# Reading a Two-Strand Site on Immunity Protein Imm1

How does a small protein hold a surface that offers bare backbone, broad aromatic rings and charge of both signs, all within a few residues of one another? That is the chemical problem here. The target is the immunity protein Imm1 from Actinomycetes, and the binder is a minibinder of 83 residues.

Target sequence: MASIEDARRRTGYDVTEATVDDVLSALRAAEPPRPDAGVVWWLYAGRKPRTPYLVAGLRGTRGSLAWHENGEVFLPADGAGEEPADYFSLQGAHFPQPAGSEVSAEEVLLAVRELGESQTRPASVSWKPA

Two target strands frame the site. One runs through Trp41, Trp42, Leu43 and Tyr44, with the basic residues Arg47 and Arg50 just beyond it. The other runs from Asp14 to Ala18 and carries the acidic Glu17. The binder lays its first strand along the former and its second strand along the latter, while its first helix covers Trp42, Tyr44 and Tyr53.

Starting design: MKRRKLRKDYLNIIFLLPNEDSNTYIVVTVTVYVYEDDDDVWFYVVAPKGLSEEQREEILEQIFDILKDIFSGYRRIRRRRRR

Computed backbone of the complex, before any changes:
């Protein structure tokens, strides 16, 4: 069983009072298991059951976005990639992100900021069904 | 013939819980350990202390939803209780 200390080290947080900027800094600091791969997170903005969530990843100057709501998946309308891209959890589990999910790292970070600030689907992204 | 396969997958989930009287958030970072056998996916969560029972229940429900999306081919997703 992994310890709480291990969990904190891999994510940068456990239960803290923090700003969205603190969260963004932690995401930027994450190291992938290899240089050409990304790291992916599941972000939930504290709403009632069936609350939608964001899947966000960072891979060098790129990143991935997917919005999940009521069992449906939405991707950035201008998202890139003809094949799934290699993203991993901080703990090293492989979670390929869908073709068409990749945008710039800056677009990913803006979406995460918007999720935290608005508690709604990030408006900076034009979403399409996957 | 199917074989029982026990594996450990680790997910890093970040909950951004609004702190209504502040420009900050209560940030809950959860590592979820996932095991699977022939028909079921089991998960165990190491969640930090300091959450209310209602907050804990909300987090667990969201974890179920996320796991259902990831492991859609399984019959059901089950929680293992801590010792």
């Amino acid at each position: 069983m992994a310890s709480i200390e291990d969990a904190r080290r891999r994510t940068g947080y456990d239960v803290t009072e923090a700003t969205v900027d603190d969260v963004l800094s932690a995401l930027r600091a994450a190291e992938p298991p290899r240089p050409d791969a990304g790291v992916v997170w599941w972000l939930y903005a504290g709403r009632k059951p069936r609350t939608p969530y964001l899947v966000a990843g960072l891979r060098g100057t790129r990143g991935s976005l997917a919005w999940h709501e009521n069992g449906e998946v939405f991707l950035p309308a201008d998202g890139a990639g003809e094949e799934p891209a290699d993203y991993f959890s901080l703990q090293g589990a492989h979670f390929p992100q869908p073709a068409g999910s990749e945008v710039s790292a800056e677009e990913v970070l803006l979406a995460v900021r918007e999720l935290g600030e608005s508690q709604t689907r990030p408006a900076s992204v034009s979403w399409k069904p996957a | 013939m199917k074989r029982r396969k026990l594996r450990k997958d680790y997910l890093n989930i970040i909950f951004l819980l609004p702190n209504e009287d502040s420009n900050t958030y209560i940030v809950v970072t959860v590592t979820v350990y996932v095991y699977e056998d022939d028909d079921d996916v089991w998960f165990y969560v190491v969640a930090p202390k300091g959450l209310s029972e209602e907050q804990r229940e909300e987090i667990l429900e969201q974890i179920f939803d996320i796991l259902k999306d990831i492991f859609s081919g399984y019959r059901r997703i089950r929680r293992r209780r801590r010792r």

All the structures and outcomes discussed here come from computation; none has been measured at the bench. Each candidate below changes the current lead, and replaces it only if its predicted binding is stronger.

## Y25F + D65T

Binder Tyr25 sits in the second strand and Asp65 in the helix. What happens when the first loses its hydroxyl and the second its charge? Predicted binding is improved, and both substitutions are carried forward. Tyr25's side chain had hydrogen-bonded to the backbone of target Gly116. Phe25 gives that up but still packs on the target's Val20 and Gly116 and keeps its backbone pairing with Ala18. Residue 65 has no firm contact before or after. Binder Pro48 gains packing on target Tyr13, but the contacts do not really explain the gain, and the two substitutions cannot be separated.

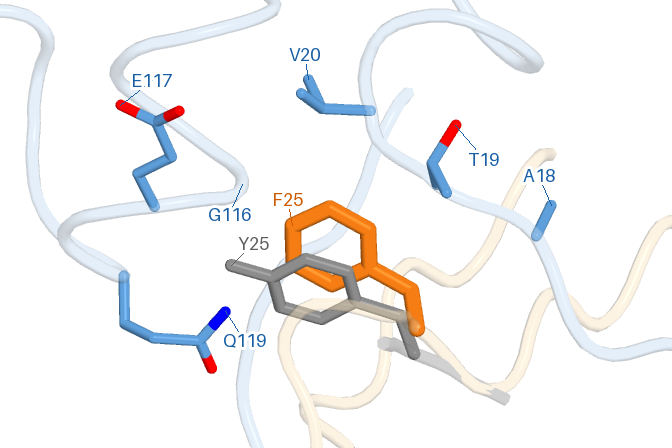
Y25F in close-up, with the old side chain in gray, the new one in orange and target residues including Val20, Gly116 and Glu117 in blue. Here and below, any dashes link polar atoms that lie close in one sampled model; a bond that most other predictions lack is treated as absent in the text.

## F15W

Phe15 lies in the binder's first strand. What does a larger aromatic ring, one that also carries a polar N–H, do there? The substitution is predicted to boost binding, and Trp15 joins the current lead. Phe15 packed on target Tyr44 alone. Trp15 keeps that contact, adds packing on Arg47, and its side chain hydrogen-bonds to the backbone of Gly46. The likely reason is that tryptophan combines a broad surface with hydrogen-bonding ability, which phenylalanine lacks.

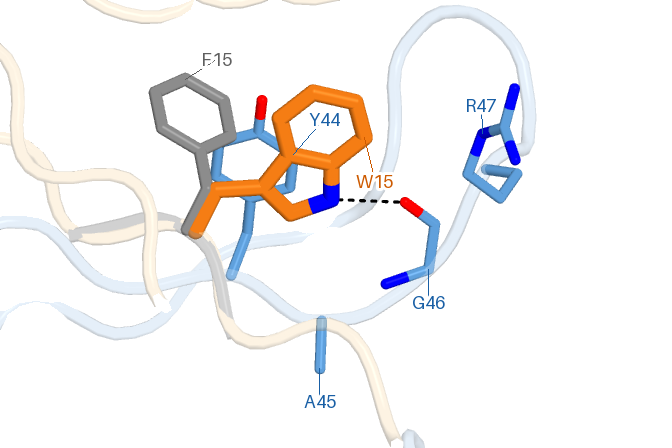
F15W beside the target's Tyr44, Ala45, Gly46 and Arg47.

## N12L + P48A + Q62Y

Here three places change at once: Asn12 in the first strand, Pro48 in a loop and Gln62 in the helix. Does the interface accept a greasier strand, a smaller loop residue and a new helix ring together? Predicted binding is much weaker, so the current lead stays. Asn12's side chain had hydrogen-bonded to the backbone of target Leu90. Leu12 cannot, though it packs on Trp41 and Leu90. Ala48 still touches target Tyr13. Tyr62 keeps its packing on Tyr44 and Thr51, but its side-chain hydrogen bond moves from the backbone of Thr51 to that of Lys48. The lost polar group at position 12 may contribute, though nothing here isolates it.

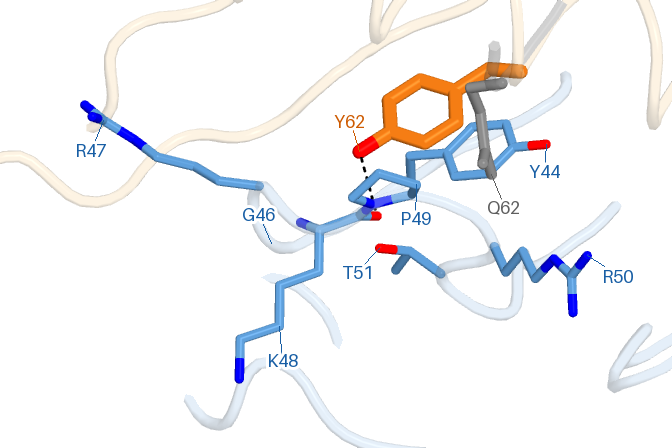
Q62Y near the target's Tyr44, Lys48 and Thr51.

## P48F + T65W

What if two large aromatic residues come in, one at loop position 48 and one at helix position 65? Predicted binding is essentially unchanged, and the pair is not kept. Phe48 loses Pro48's contact with target Tyr13, while Trp65 now packs on Arg50. Nearby, binder Asp69 forms a salt bridge with that same arginine. Gains and losses may simply offset each other.

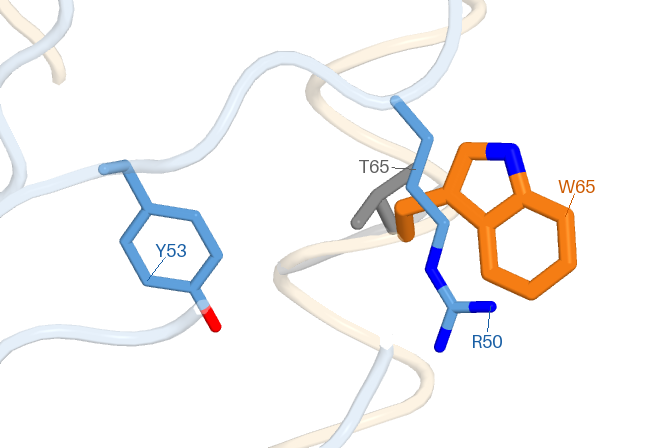
T65W beside the target's Arg50 and Tyr53.

## W15S

Back to position 15 in the first strand: how much depends on the ring, if a small polar serine stands in its place? Binding is predicted to diminish, and Trp15 remains. Ser15 hydrogen-bonds to target Tyr44 and still packs on it, but the contacts with Gly46 and Arg47 vanish. Serine is probably too small to span the surface that tryptophan covers.

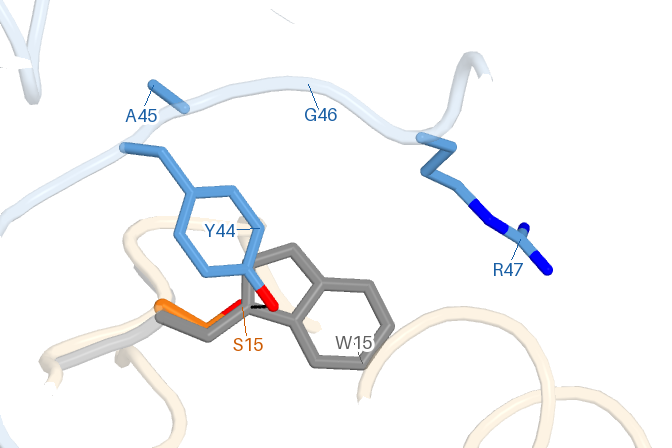
W15S beside the target's Tyr44, Gly46 and Arg47.

## I13Y

Ile13 is also in the first strand. Can this position take a tyrosine? The substitution is predicted to diminish binding severely, and the current lead stands. Yet the new side chain still packs on target Tyr44, and other binder residues even gain contacts with the target's own Tyr13. Elsewhere, Phe25 loses Glu117 and Gln62 loses its packing on Thr51. These small shifts do not account for so large a drop; tyrosine's extra bulk may fit poorly here.

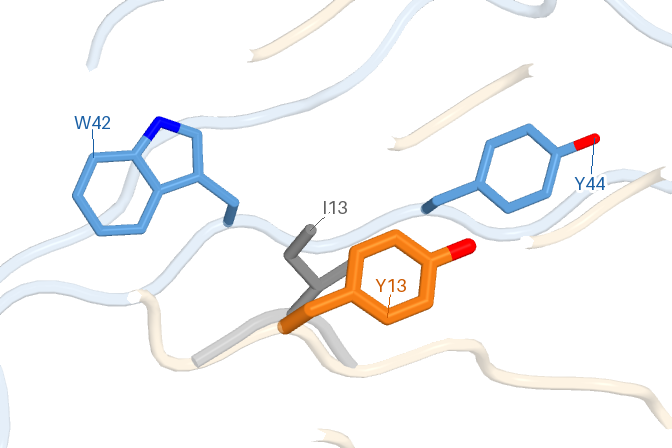
I13Y near the target's Trp42 and Tyr44.

## D69L

Asp69 sits in the helix. What becomes of the interface when its charged side chain is replaced by an oily one of similar size? Predicted binding is far weaker, so Asp69 stays. The aspartate hydrogen-bonds to target Tyr53 and His68. Leu69 still packs on Tyr53 but makes neither hydrogen bond. A nonpolar side chain has nothing to offer two polar partners, which probably explains much of the loss.

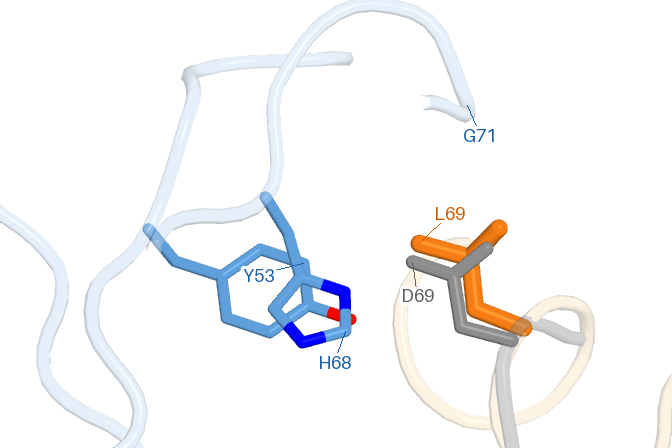
D69L facing the target's Tyr53, His68 and Gly71.

## I14V

Isoleucine and valine differ by a single carbon. Does that carbon matter at position 14, in the middle of the first strand? Predicted binding is sharply reduced, and Ile14 is retained. Val14 keeps its backbone pairing with target Trp42 and Tyr44 and its packing on Leu43, but loses Trp41. The shorter side chain probably leaves that tryptophan poorly covered.

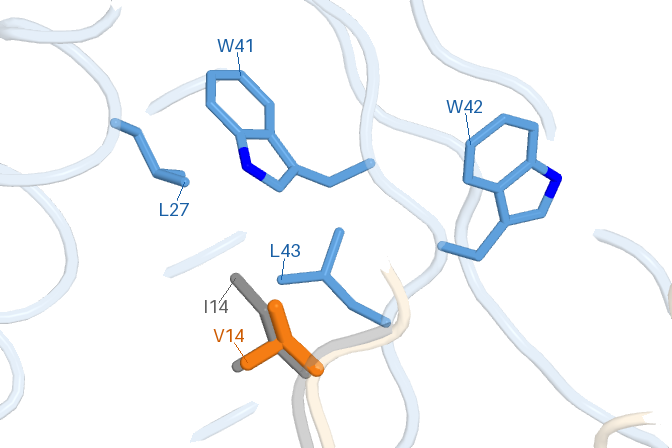
I14V among the target's Leu27, Trp41, Trp42 and Leu43.

## L16F + K49R + L51F

Leu16 is in the first strand; Lys49 and Leu51 belong to a loop. Do two added rings and an arginine help? Predicted binding is weaker, and the current lead is kept. Phe16 actually touches more of the target, reaching Leu43, Ala45, Val112, Leu115 and Gly116 as well as Val23. Meanwhile Phe51 loses Leu51's packing on Val15, and Arg49 lies close to target Arg10. Repulsion between the two positive charges may outweigh the added contact, although the three changes cannot be told apart.

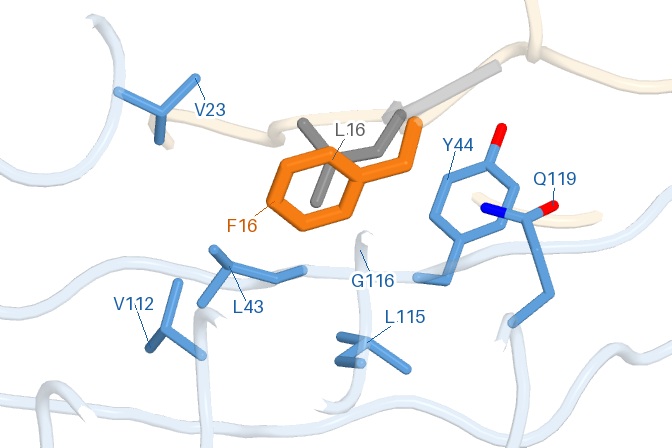
L16F among the target's Val23, Leu43, Val112, Leu115 and Gly116.

## L11H + E58K

What follows when strand residue Leu11 turns polar and helix residue Glu58 reverses its charge? Predicted binding is drastically reduced, and neither substitution survives. In the current lead, Leu11 packs on target Trp42 and Phe95, and Glu58 forms a salt bridge with Arg47. For the new pair, the model gives no placement reliable enough to read contacts from. Lysine beside Arg47 would set like charges together, a plausible cost, but the share due to His11 is unknown.

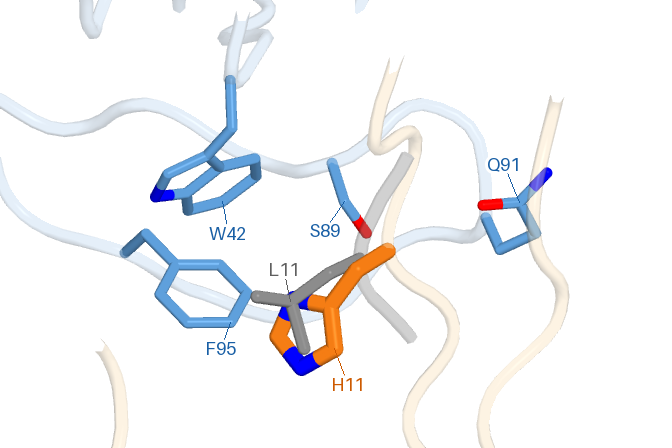
L11H near the target's Trp42, Ser89, Gln91 and Phe95.

## D9E + W15F + F25K

Asp9 and Trp15 lie in the first strand, Phe25 in the second. How does the interface respond to a longer acid, the return of phenylalanine at 15 and a positive charge at 25? Predicted binding is reduced, leaving the current lead in place. Glu9 has only marginal contact where Asp9 packed on target Ala93 and Phe95. Phe15 again lacks Arg47 and Gly46. Lys25 hydrogen-bonds to the backbone of Gly116 but no longer packs on Gly116 or Glu117. Losing tryptophan's contacts is one likely contributor among three.

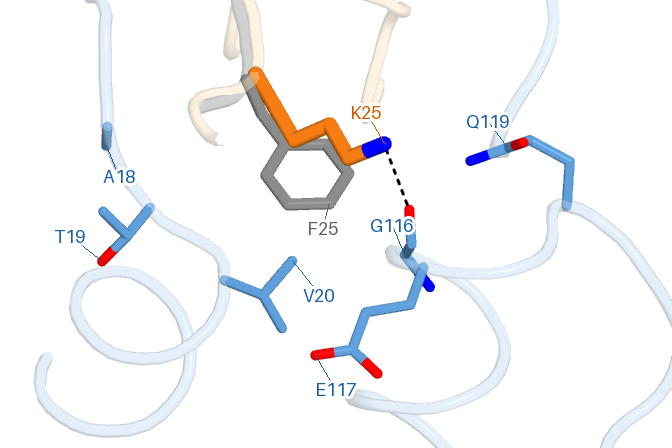
F25K near the target's Ala18, Val20, Gly116 and Glu117.

## P18F

Pro18 is in the loop that follows the first strand. Is there a use for a large ring here? Predicted binding is weaker, and Pro18 stays. Phe18 packs on target Gln119 just as proline did. The losses lie elsewhere: Asn12 drops its hydrogen bond to the backbone of Leu90, and Asn19 and Thr24 lose theirs to Glu17. The bulkier side chain may disturb its polar neighbors.

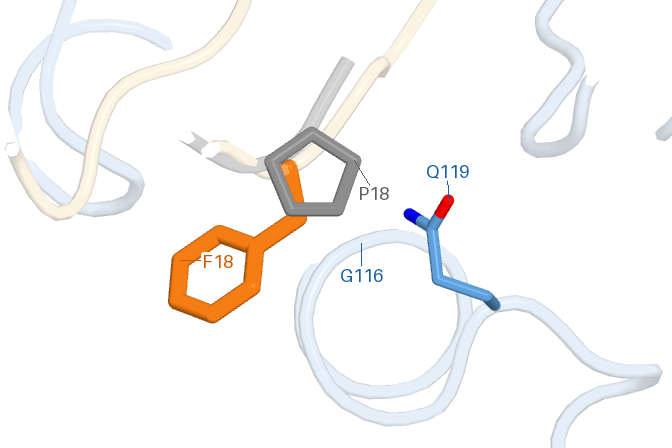
P18F beside the target's Gly116 and Gln119.

## Y10N + L16V + I59V

Two strand residues, Tyr10 and Leu16, and one helix residue, Ile59, all become smaller. Can the interface spare the volume? Predicted binding falls steeply, and the current lead holds. Asn10 preserves both the backbone hydrogen bond to target Ser89 and the packing on Gln91. Val16 keeps its backbone pairing with Tyr44 but loses Val23, and Val59 loses a faint touch on Tyr44. Binder Ile14 also drops Leu43. Reduced nonpolar coverage is a reasonable suspect, shared among the changes.

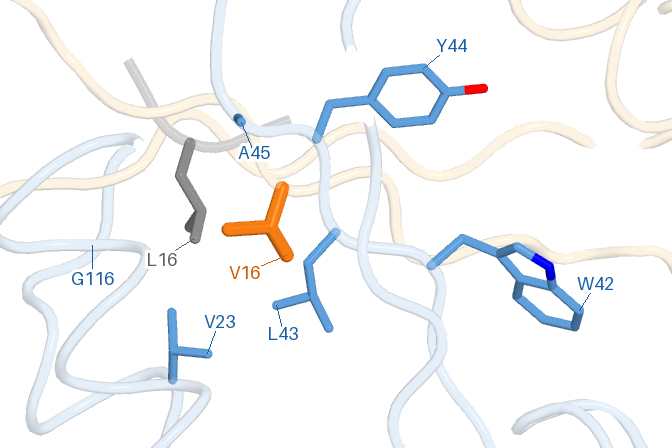
L16V near the target's Val23, Leu43, Tyr44 and Gly116.

## P18E + I66V

What do an acid at loop position 18 and a slightly slimmer residue at helix position 66 do together? Predicted binding is much reduced, so both are dropped. Glu18 still packs on target Gln119, and Val66 holds Trp42 and Tyr53 while adding Tyr44. Gln62, however, loses its contacts with Thr51. The contacts at the changed positions look intact, so the size of the drop goes unexplained.

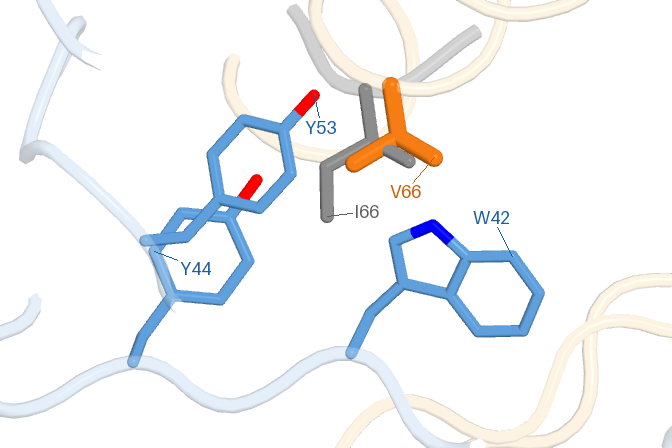
I66V among the target's Trp42, Tyr44 and Tyr53.

## F25Y + Q62H

Suppose the hydroxyl returns at strand position 25 while histidine replaces Gln62 in the helix. How does the pair fare? It is predicted to diminish binding heavily, and the current lead remains. Tyr25 recovers its hydrogen bond to the backbone of target Gly116 but loses packing on Glu117. His62 still packs on Tyr44 and Thr51, with its side-chain hydrogen bond now going to the backbone of Lys48 instead of Thr51. These exchanges look too modest to explain the result.

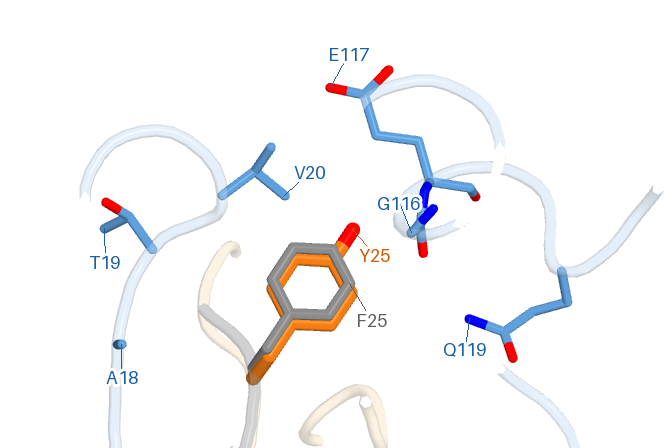
F25Y near the target's Val20, Gly116 and Glu117.

## Y10V + S22T + F25R

Now Tyr10 in the first strand becomes valine, Ser22 in a loop becomes threonine, and Phe25 gives way to arginine. Is a long charged arm any use where a ring had packed? Predicted binding is stronger, and all three substitutions enter the current lead. Val10 keeps the backbone hydrogen bond to target Ser89 and the packing on Gln91, and residue 22 has no firm contact either way. Arg25 gives up packing on Val20, Gly116 and Glu117, but its side chain hydrogen-bonds to the backbone of both Gly116 and Glu117. Arginine's reach and multiple polar groups may favor this exchange, though the gain belongs to the trio.

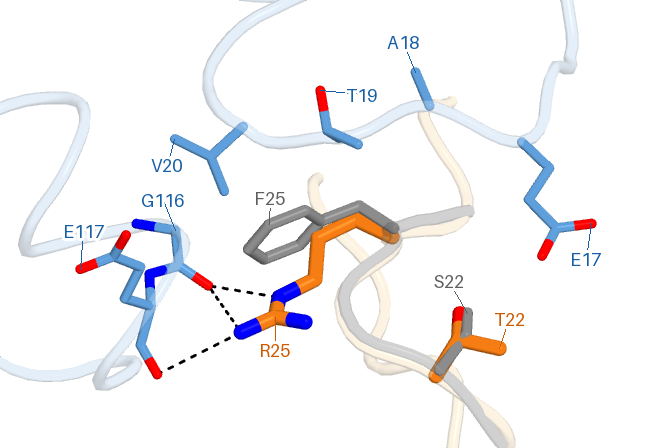
F25R and S22T near the target's Glu17, Ala18, Gly116 and Glu117.

## I14A + W15F + T29A

Ile14 and Trp15 are neighbors in the first strand, and Thr29 is in the second. What remains if all three shrink? Predicted binding is far weaker, and the current lead is unchanged. Ala14 keeps Trp41 and the backbone pairing but loses target Leu43. Phe15 gives up Arg47 and Gly46, and Ala29 loses its backbone pairing with Asp14. Less side-chain coverage is the likely theme, with no single culprit.

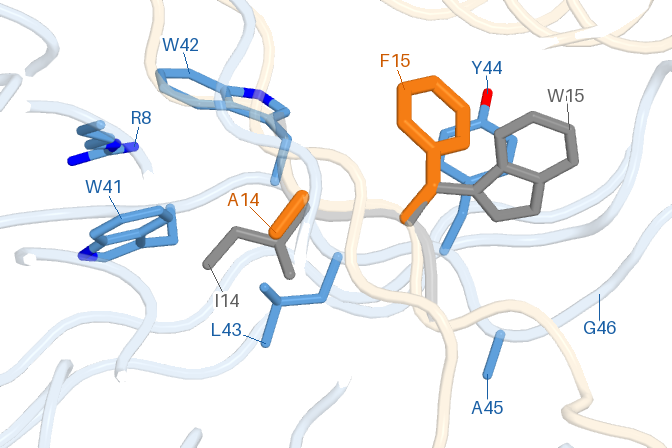
I14A and W15F among the target's Trp41, Leu43, Tyr44 and Gly46.

## L16I + T29D

Does it matter if Leu16 is reshaped to isoleucine while Thr29, in the opposite strand, gains a negative charge? Predicted binding is about the same, so the current lead is kept. Ile16 exchanges packing on target Ala45 for Gly116 and adds backbone pairing with Gly46. Asp29 loses the backbone pairing with Asp14. The gain at one position may balance the loss at the other.

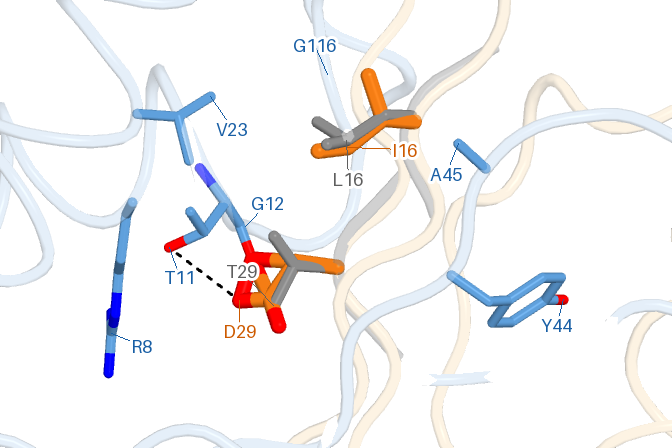
L16I and T29D near the target's Gly12, Tyr44, Ala45 and Gly116.

## The overall best

The best design overall is the lead set by Y10V + S22T + F25R, which also carries D65T and F15W. Its predicted binding is far stronger than that of the starting design.

Final design: MKRRKLRKDVLNIIWLLPNEDTNTRIVVTVTVYVYEDDDDVWFYVVAPKGLSEEQREEILEQIFTILKDIFSGYRRIRRRRRR

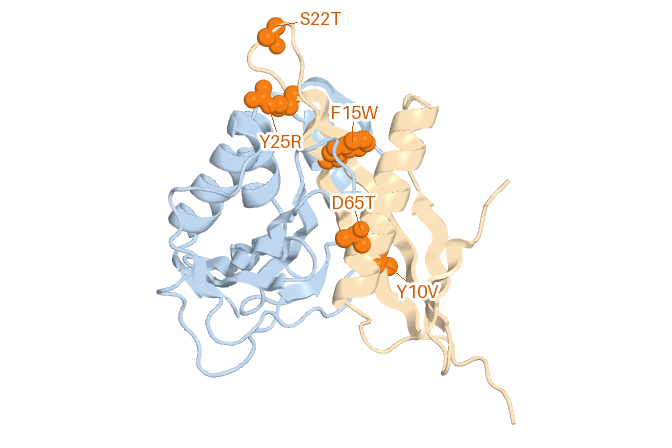
The whole final complex, with the target in pale blue, the binder in pale orange and the side chains that differ from the start as orange spheres.

## What this target wants from a binder

Which positions carry the interface? The predictions point first to the strand facing Trp41 to Tyr44. They favor isoleucine at 14, where valine alone is costly and alanine appears in a losing group. They favor tryptophan at 15, which outdoes phenylalanine and serine in single changes. Isoleucine also looks best at 13, for reasons the contacts leave open.

On the helix, position 69 needs an acid that can hydrogen-bond to target Tyr53 and His68. Near Arg47, the modelled salt bridges from binder Glu54 and Glu58 favor negative charge, although lysine at 58 was seen only alongside L11H. Glutamine at 62 is the safer choice, since tyrosine and histidine both appear in losing groups.

Position 25 is subtler. Phenylalanine and arginine each arrived in improved candidates, tyrosine and lysine in weaker ones, always in company. Arginine's hydrogen bonds to the backbone of Gly116 and Glu117 are promising, not proven.

What should be avoided? The predictions disfavor trimming the nonpolar side chain at 14, removing the acid at 69 and replacing Pro18 with phenylalanine. More tentatively, they warn against adding positive charge near Arg10 or Arg47. Position 65 seems tolerant. One broader lesson stands out: more contacts do not guarantee stronger predicted binding, as L16F and its companions show.